# Antibody variants against a TrpR-like protein

The target is the TrpR-like protein YerC/YecD from Ruminococcus, possibly a single domain of it: MKKERQNADQEALFEAILTLRSPEECYAFFKDLCTYQELNAMAQRLQVAKMLHSGHVFHEIVEETGASTATISRVNRAIKDGCDGYQIIFDRTESPEPPKE

The starting binder is an antibody Fv: VH: EVQLQESGPSLVKPSQTLSLTCSVTGDSISRYAWSWIRKFPGNKLEYMGYINQGGIPYYHPSLKSRISITRDTSKNQHYLQLSSVTTEDTATYYCANRQGFYWGEGTLVTVSA VL: DIVLTQSPATLSVTPGDSVSLSCRASQSVIISLHWYQQKSHESPRLLIKYINERASGIPSRFSGSGSGTDFTLSINSVETEDFGMYFCQQRHKHVYTFGGGTKLEIK

A model of the two together, with the target as the first chain:
């Protein structure tokens, strides 16, 4: 029951996030949901992932983001061995699809 | 608009290295990750590998000892090298971006004595 | 490596029929399952990305579904230009693999 309820609670969170329609709504919701430290940590992990995706080495990422090497290593493992969660975001935000043929 | 064109020899002898070029027009190759895919006789596709936006290659494990994917951003080209070819490497070779939106026309390479 | 098994190998239909093509993975695939079409003498064409998202310019008669190990490409009311090969593709740890393909042909 606890594992199934925790999964259902996660699904409810994801459905709530999927209703957000603008960066302004995202800011309002995540500011209410998260502490300052939690939100900044998530934003830092995304910046780390973007830099790893672009081929930056660890010391450059430390200099630009201030992330620890432990954080960078964990993000790197998620990119290499995870669920492709970063990759779907990169695919949708980087290069646009060609227009309809 | 982004366009891709494969070029290279159509006939390669066994044990030689197959070398192909993908020429890209319409955008900088540094904005994309680039793949090589081949189609064997019998309509089977194999994803050979890709090079990411940062120039890091990733290869199918079955090819790792023989394959090299590289790029030259100043020429807006990316390349495939496949060493020690056999007749089993006869296929149509395609270049594409990793996401699969842009494809070359493909080039048939025959490996024959 | 994850093996993708497509069935049937050949599917013969009349234009106007609705069809489903199966792709089964040897291990669970979370989101990186894609579908390609390849007609004779053409390059592959991306149809569906990430299980169910149509690529730009793909007609709404194409749809994808599934989860875990079982995935389906559906074509509602097949048109004459739809005949050809269909491949599923997955990504795992930066390695992409294709299924063996399903040939969609006119009855």
């Amino acid at each position: 029951m606890k594992k199934e309820r925790q999964n259902a609670d996660q699904e409810a969170l994801f459905e709530a996030i999927l209703t957000l329609r603008s960066p302004e709504e995202c800011y309002a919701f995540f500011k209410d949901l998260c502490t300052y430290q939690e939100l900044n940590a998530m934003a830092q992990r995304l910046q780390v992932a973007k830099m790893l995706h672009s081929g930056h080495v660890f010391h450059e990422i430390v200099e630009e983001t201030g992330a620890s090497t432990a954080t960078i290593s964990r993000v790197n493992r998620a990119i290499k061995d995870g669920c492709d969660g970063y990759q779907i975001i990169f695919d949708r935000t980087e290069s646009p699809e060609p227009p309809k043929e | 608009e982004v366009q891709l064109q494969e070029s290279g020899p159509s006939l390669v002898k066994p044990s030689q290295t197959l070398s192909l070029t993908c020429s890209v027009t319409g955008d900088s190759i540094s904005r994309y990750a680039w793949s090589w895919i081949r189609k064997f006789p019998g309509n089977k596709l194999e994803y050979m590998g890709y090079i990411n936006q940062g120039g890091i290659p990733y290869y199918h494990p079955s090819l790792k000892s023989r394959i090299s994917i590289t790029r030259d951003t100043s020429k807006n080209q990316h390349y495939l090298q496949l060493s020690s070819v056999t007749t089993e490497d006869t296929a149509t070779y395609y270049c594409a971006n990793r996401q699969g939106f842009y494809w070359g026309e493909g080039t048939l390479v025959t490996v024959s004595a | 490596d994850i093996v993708l098994t497509q069935s049937p190998a050949t599917l013969s239909v009349t234009p106007g029929d609705s069809v489903s093509l199966s792709c089964r993975a040897s291990q669970s695939v979370i989101i990186s399952l894609h579908w390609y079409q390849q007609k004779s003498h053409e390059s592959p064409r991306l149809l569906i990305k990430y299980i169910n998202e149509r690529a730009s310019g793909i007609p709404s008669r194409f749809s994808g579904s599934g989860s875990g190990t079982d995935f389906t490409l559906s074509i509602n009311s097949v048109e004459t230009e739809d005949f050809g090969m269909y491949f599923c593709q997955q990504r795992h740890k930066h390695v992409y693999t294709f299924g063996g393909g399903t040939k969609l042909e006119i009855k």

The site spans helical residues H53, S54, K80, D81, Q87, I88, D91 and R92, and loop residues including G82–D84 and S95–P98. Antibody residues are marked VH or VL and numbered sequentially along each chain; unmarked residues are the target's.

Every structure and outcome here is computed, and no affinity has been measured. Each variant is built on and compared with the incumbent, the best design so far.

## Variant 1

What do VH R98Y and Q99N do in CDR-H3?

Result: Predicted affinity decreases. Previously, VH R98 forms a salt bridge with D91 and VH Q99 rests against it. The variant has no reliable pose, so the missing positive charge is only a plausible cause.

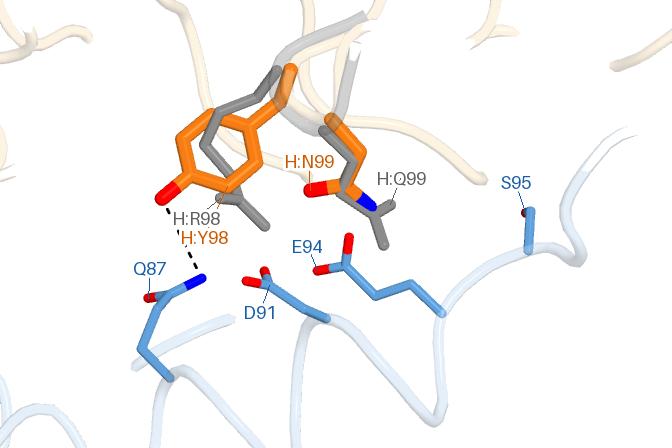
VH R98Y and Q99N near Q87, D91, E94 and S95, with old side chains gray, new ones orange and target residues blue. Here and below, any dashes link polar atoms that lie close in one sampled model; the description keeps to bonds found in a majority of the models.

## Variant 2

How do VL S32N in CDR-L1 and VL K93Q in CDR-L3 fare?

Result: The variant is superior by the score and becomes the incumbent. VL N32 keeps serine's hydrogen bond to D84 and adds packing. Where lysine only lay against D81, VL Q93 also hydrogen-bonds to the D81 and G82 backbone and, through its own backbone, to D84. VL H92 gains a bond to D84, while VL R91 loses its D84 salt bridge and Q87 contacts. Neutral amides seem to suit this patch, though neither mutation is tested alone.

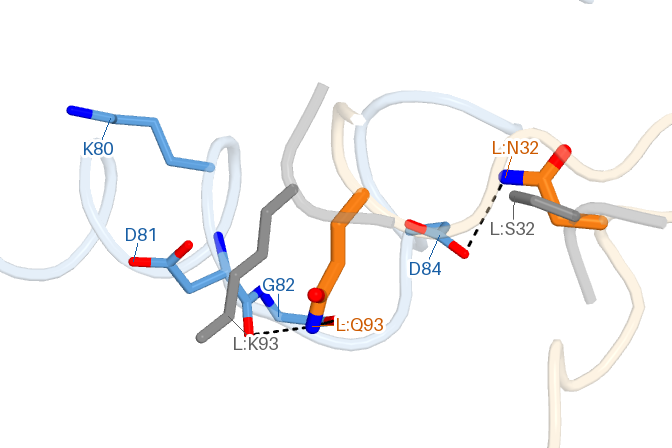
VL K93Q and S32N near K80, D81, G82 and D84.

## Variant 3

What follows from VH Y58W in CDR-H2 with VL Y50P, A55L and S56L in CDR-L2?

Result: Predicted affinity decreases sharply, and the binder's placement becomes uncertain. In the incumbent, VH Y58 grazes K80, VL A55 grazes E97, and the VL S56 backbone bonds to E97. VL Y50 packs against I88 and D91 and hydrogen-bonds to D91, which proline cannot reproduce, but any of the mutations could contribute.

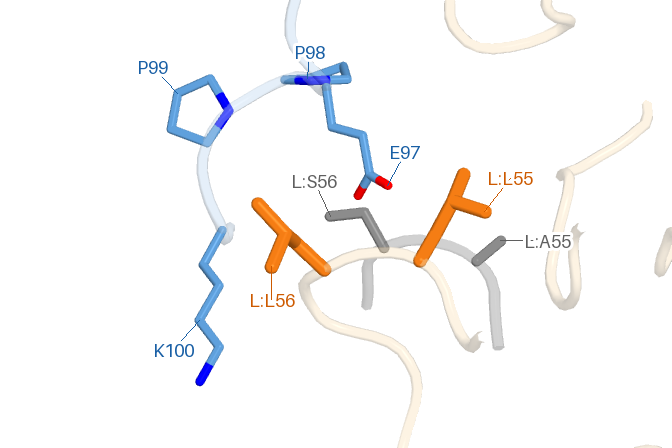
VL S56L and A55L near E97, P98, P99 and K100.

## Variant 4

What does VL Y50V do alone?

Result: It scores below the incumbent. Valine makes no lasting target contact, and the VL E53 salt bridge to R92 disappears, although VL S56 and VL H94 gain bonds to the target backbone. Valine probably lacks the reach and hydroxyl needed to engage I88 and D91.

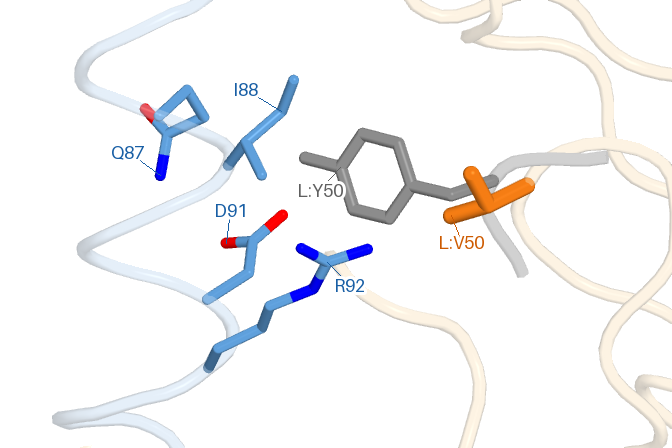
VL Y50V near Q87, I88, D91 and R92.

## Variant 5

How does VH F101N in CDR-H3 fare with VL A55H, H92N and Q93K?

Result: The combination is far inferior by the score, with no dependable pose. It replaces the VH F101 ring against E97 and P98, the VL A55 methyl near E97, and both VL H92 and VL Q93, which bond to the D81–D84 stretch. Their effects cannot be separated.

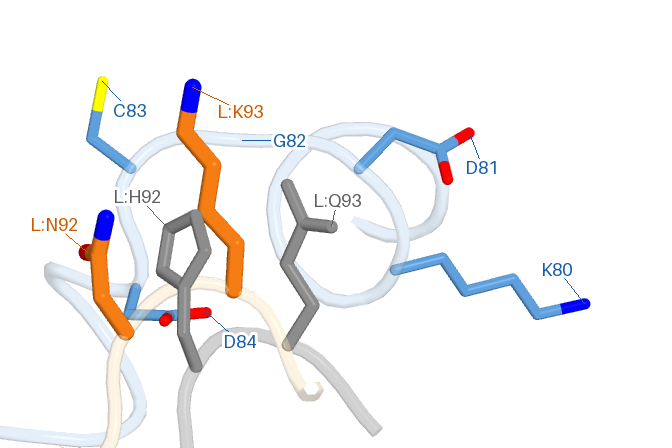
VL Q93K and H92N near K80 through D84.

## Variant 6

What happens with VH Y32T in CDR-H1 and VL Y50K?

Result: Predicted affinity decreases greatly, and no convincing complex emerges. The mutations remove one ring lying against P96 and another against I88 and D91. Lysine could in principle pair with D91, but may be a poor substitute for the ring's broad surface.

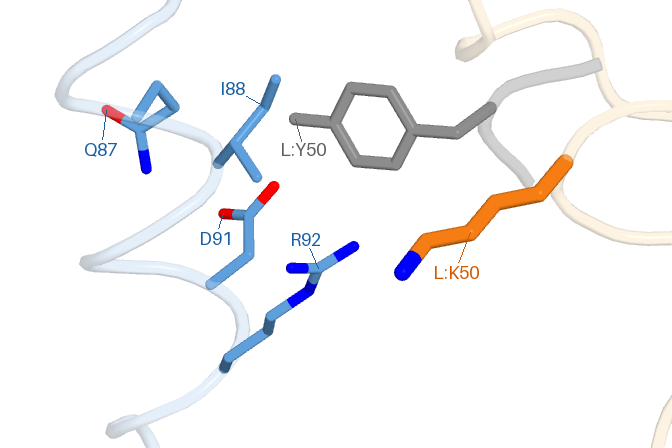
VL Y50K near Q87, I88, D91 and R92.

## Variant 7

What is the effect of VL A55V in CDR-L2?

Result: It scores above the incumbent and is carried forward. Valine, like alanine, only brushes E97, while VH Q53 gains distant packing against S54. The local contacts do not explain the gain.

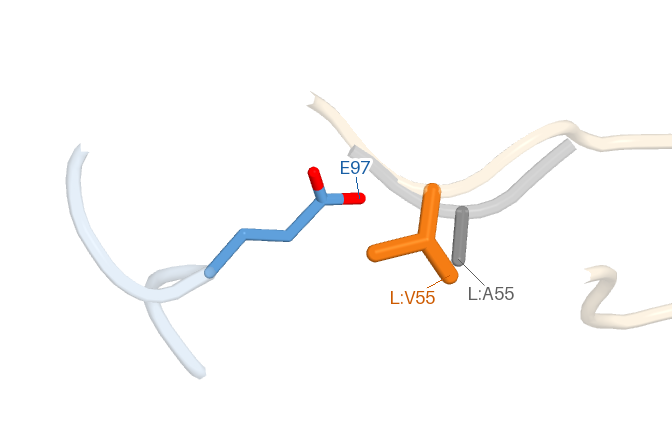
VL A55V beside E97.

## Variant 8

What do VH P57T in CDR-H2 and VL I31V in CDR-L1 do?

Result: Predicted affinity is essentially unchanged, and the incumbent stays. Neither residue at VH 57 holds a target contact, and the shorter VL V31 touches I88 more lightly than isoleucine. VL H94 gains a bond to the I79 backbone, while VH Q53 leaves S54.

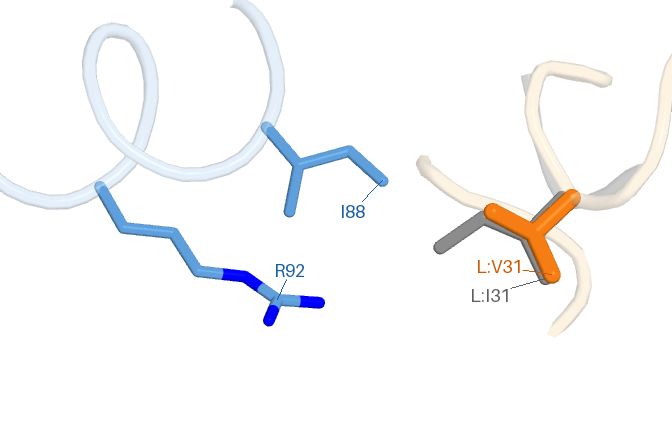
VL I31V near I88 and R92.

## Variant 9

How does VL Y50K fare by itself?

Result: It scores far below the incumbent and cannot be placed reliably. The tyrosine it replaces hydrogen-bonds to Q87 and D91 and packs against I88 and D91. Lysine alone is enough for a large loss, suggesting that shape matters more here than opposing D91's charge.

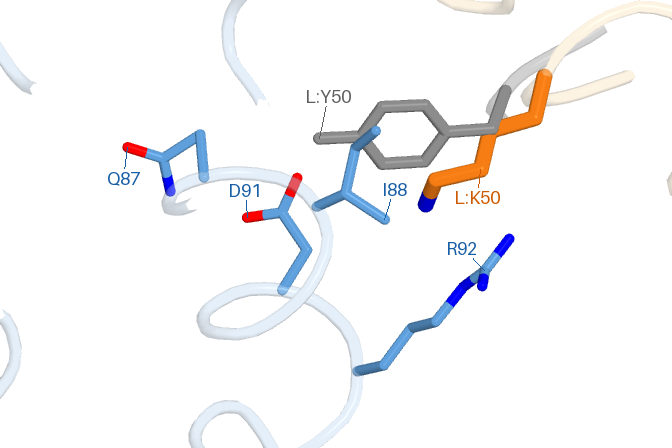
VL Y50K near Q87, I88, D91 and R92.

## Variant 10

What comes of pairing VH Y32I with VL Q93M?

Result: The pair is much inferior by the score. VH 32 skims P96 before and after, and VH Q53 loses S54. VL M93 keeps the D81 packing and its own backbone bond to D84, but has no amide for the D81 and G82 backbone. Those lost bonds are the likelier cause, though the mutation is not isolated.

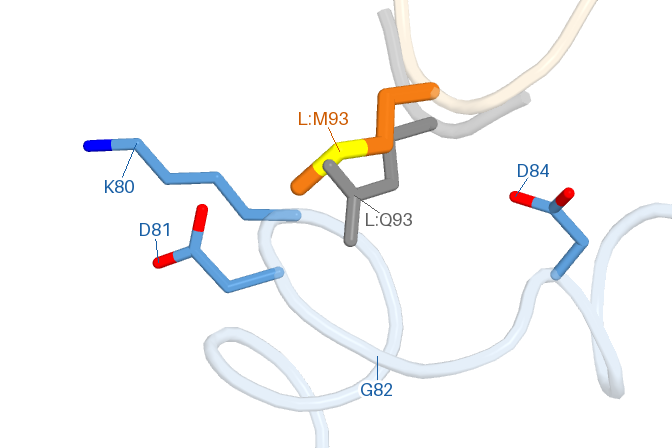
VL Q93M near K80, D81, G82 and D84.

## Variant 11

How do VL I30K and N32I affect CDR-L1?

Result: Predicted affinity decreases steeply. VL K30 still lies against C83. VL I32 packs against D84 and Q87 with a backbone bond to D84, but lacks asparagine's hydrogen-bonding side chain. The pose shifts, bringing new contacts for VH Y32 and VH N52 while breaking the bonds from VL H92 to D84 and VH Q53 to H53. A greasy side chain may sit poorly against D84.

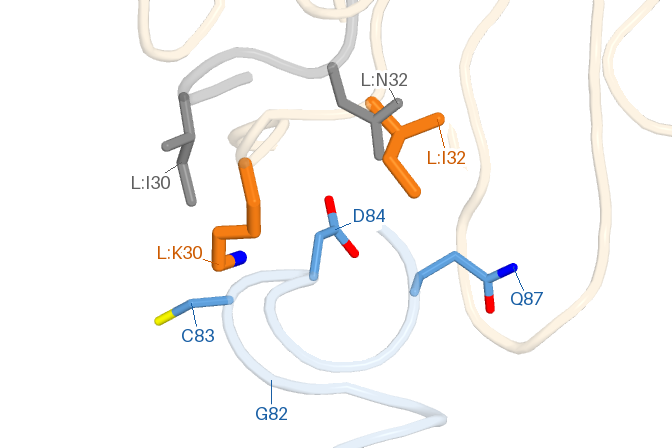
VL N32I and I30K near G82, C83, D84 and Q87.

## Variant 12

What does VH R31F in CDR-H1 do alongside VL K49S, Y50N and S56L?

Result: The variant scores far below the incumbent. VH 31 stays out of contact. Framework residue VL 49 loses its E97 salt bridge, VL 50 loses its hold on Q87, I88 and D91, and VL 56 trades a backbone bond to E97 for packing against P98. VH Y102 gains contacts with E97 and P99, but the combined losses apparently outweigh them.

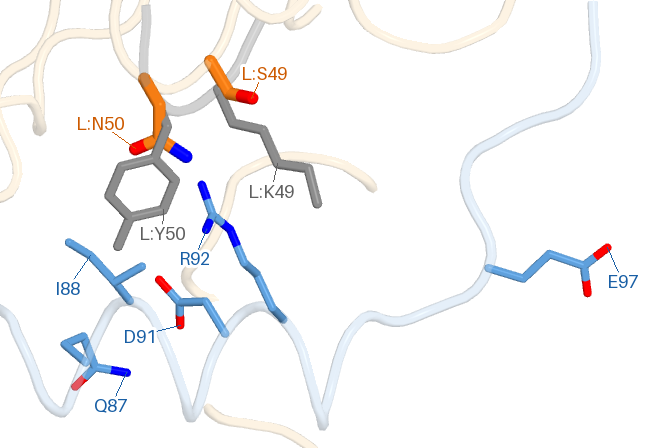
VL Y50N and K49S near Q87, I88, D91, R92 and E97.

## Variant 13

What results from VH R31L, R98E and Y102H with VL V29E in CDR-L1?

Result: Predicted affinity decreases markedly. VH E98 puts a negative charge beside D91 in place of a salt bridge, so repulsion probably contributes. VH H102 still rests on P98, and VH 31 remains uninvolved. VL 29 loses its slight touch on D84, VL N32 its bond to D84, and VL I30 its C83 packing.

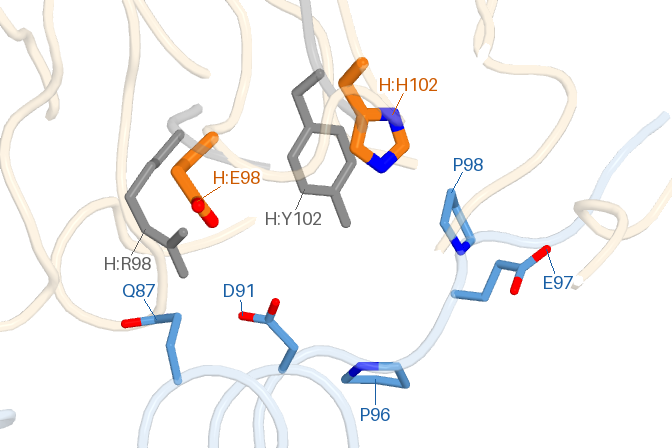
VH R98E and Y102H near Q87, D91, P96, E97 and P98.

## Variant 14

What does VH R31Y do on its own?

Result: It is inferior by the score. Neither arginine nor tyrosine contacts the target steadily, so contacts leave this unexplained.

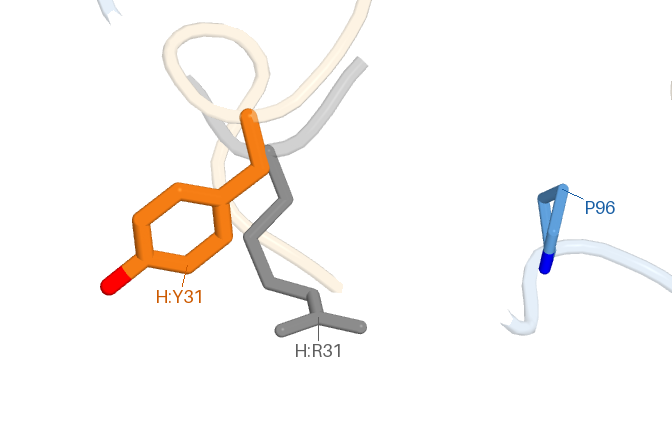
VH R31Y near P96.

## Variant 15

How do VH A33G in CDR-H1, VH F101Y, and VL I30F and I31V fare together?

Result: Predicted affinity increases, making this the incumbent. VH 33 remains out of contact, and the other replacements keep their partners: E97 and P98 for VH Y101, C83 for VL F30, and I88 for VL V31. VH Q53 leaves S54, but new backbone-mediated hydrogen bonds join VH R31 and VH Q99 to S95, and VH G54 to H53. The loops may settle more closely, though no single mutation can be credited.

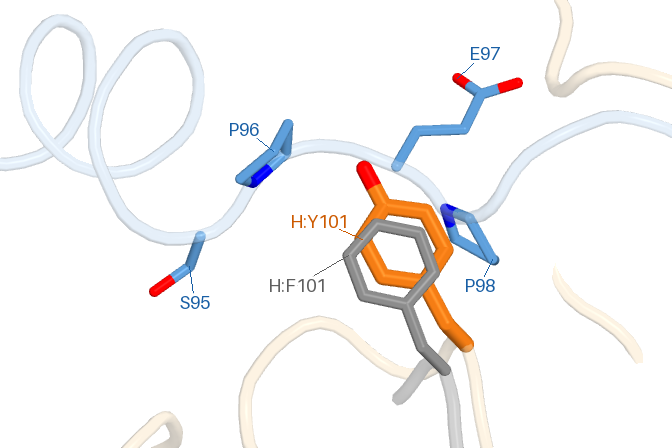
VH F101Y near S95, P96, E97 and P98.

## Variant 16

What happens with VH R31Q, R98G and Y101R plus VL K49E?

Result: The variant scores far below the incumbent. The salt bridges from VH 98 to D91 and VL 49 to E97 vanish, as does the VH 31 backbone bond to S95. VH R101 only grazes S95, P96 and P98, where tyrosine packed against E97 and P98. The pose moves, perhaps because the acidic site has lost its positive partners.

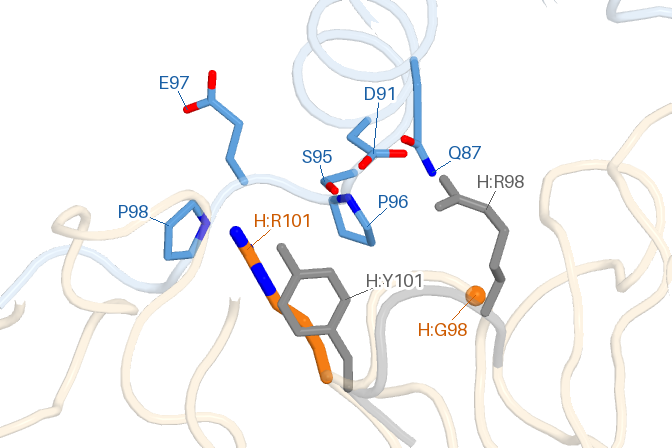
VH Y101R and R98G near Q87, D91 and S95 through P98.

## What does this target want from a binder?

The best design is variant 15, carrying VH A33G and F101Y with VL I30F, I31V, S32N, A55V and K93Q. It scores far above the start, with a confidently predicted interface: VH: EVQLQESGPSLVKPSQTLSLTCSVTGDSISRYGWSWIRKFPGNKLEYMGYINQGGIPYYHPSLKSRISITRDTSKNQHYLQLSSVTTEDTATYYCANRQGYYWGEGTLVTVSA VL: DIVLTQSPATLSVTPGDSVSLSCRASQSVFVNLHWYQQKSHESPRLLIKYINERVSGIPSRFSGSGSGTDFTLSINSVETEDFGMYFCQQRHQHVYTFGGGTKLEIK

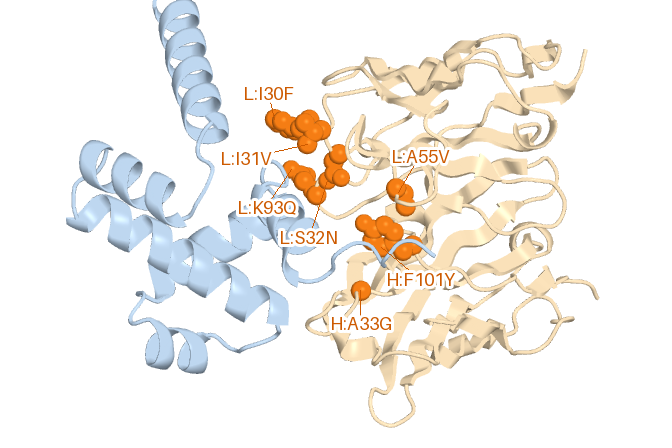
The final complex, with the target pale blue, the binder pale orange and side chains that differ from the start as orange spheres.

The predictions most clearly favor tyrosine at VL 50, packed against I88 and hydrogen-bonded to D91. Around D81–D84 and Q87, they favor hydrogen-bonding side chains: VL N32, VL H92 and VL Q93.

Mostly from combined mutations, they also favor positive charges at VH 98 and VL 49 facing D91 and E97, and aromatic rings at VH 101 and VH 102 against P98. The best design also keeps hydrophobic residues at VL 30 and VL 31 against C83 and I88, VL E53 against R92, and VH Q53 against H53. Valine at VL 55 and arginine at VH 31 are preferred for reasons the contacts leave unclear.

The predictions argue against replacing VL Y50, even with lysine, and more tentatively against hydrophobic side chains at VL 32 or VL 93 and acidic ones facing D91 or E97.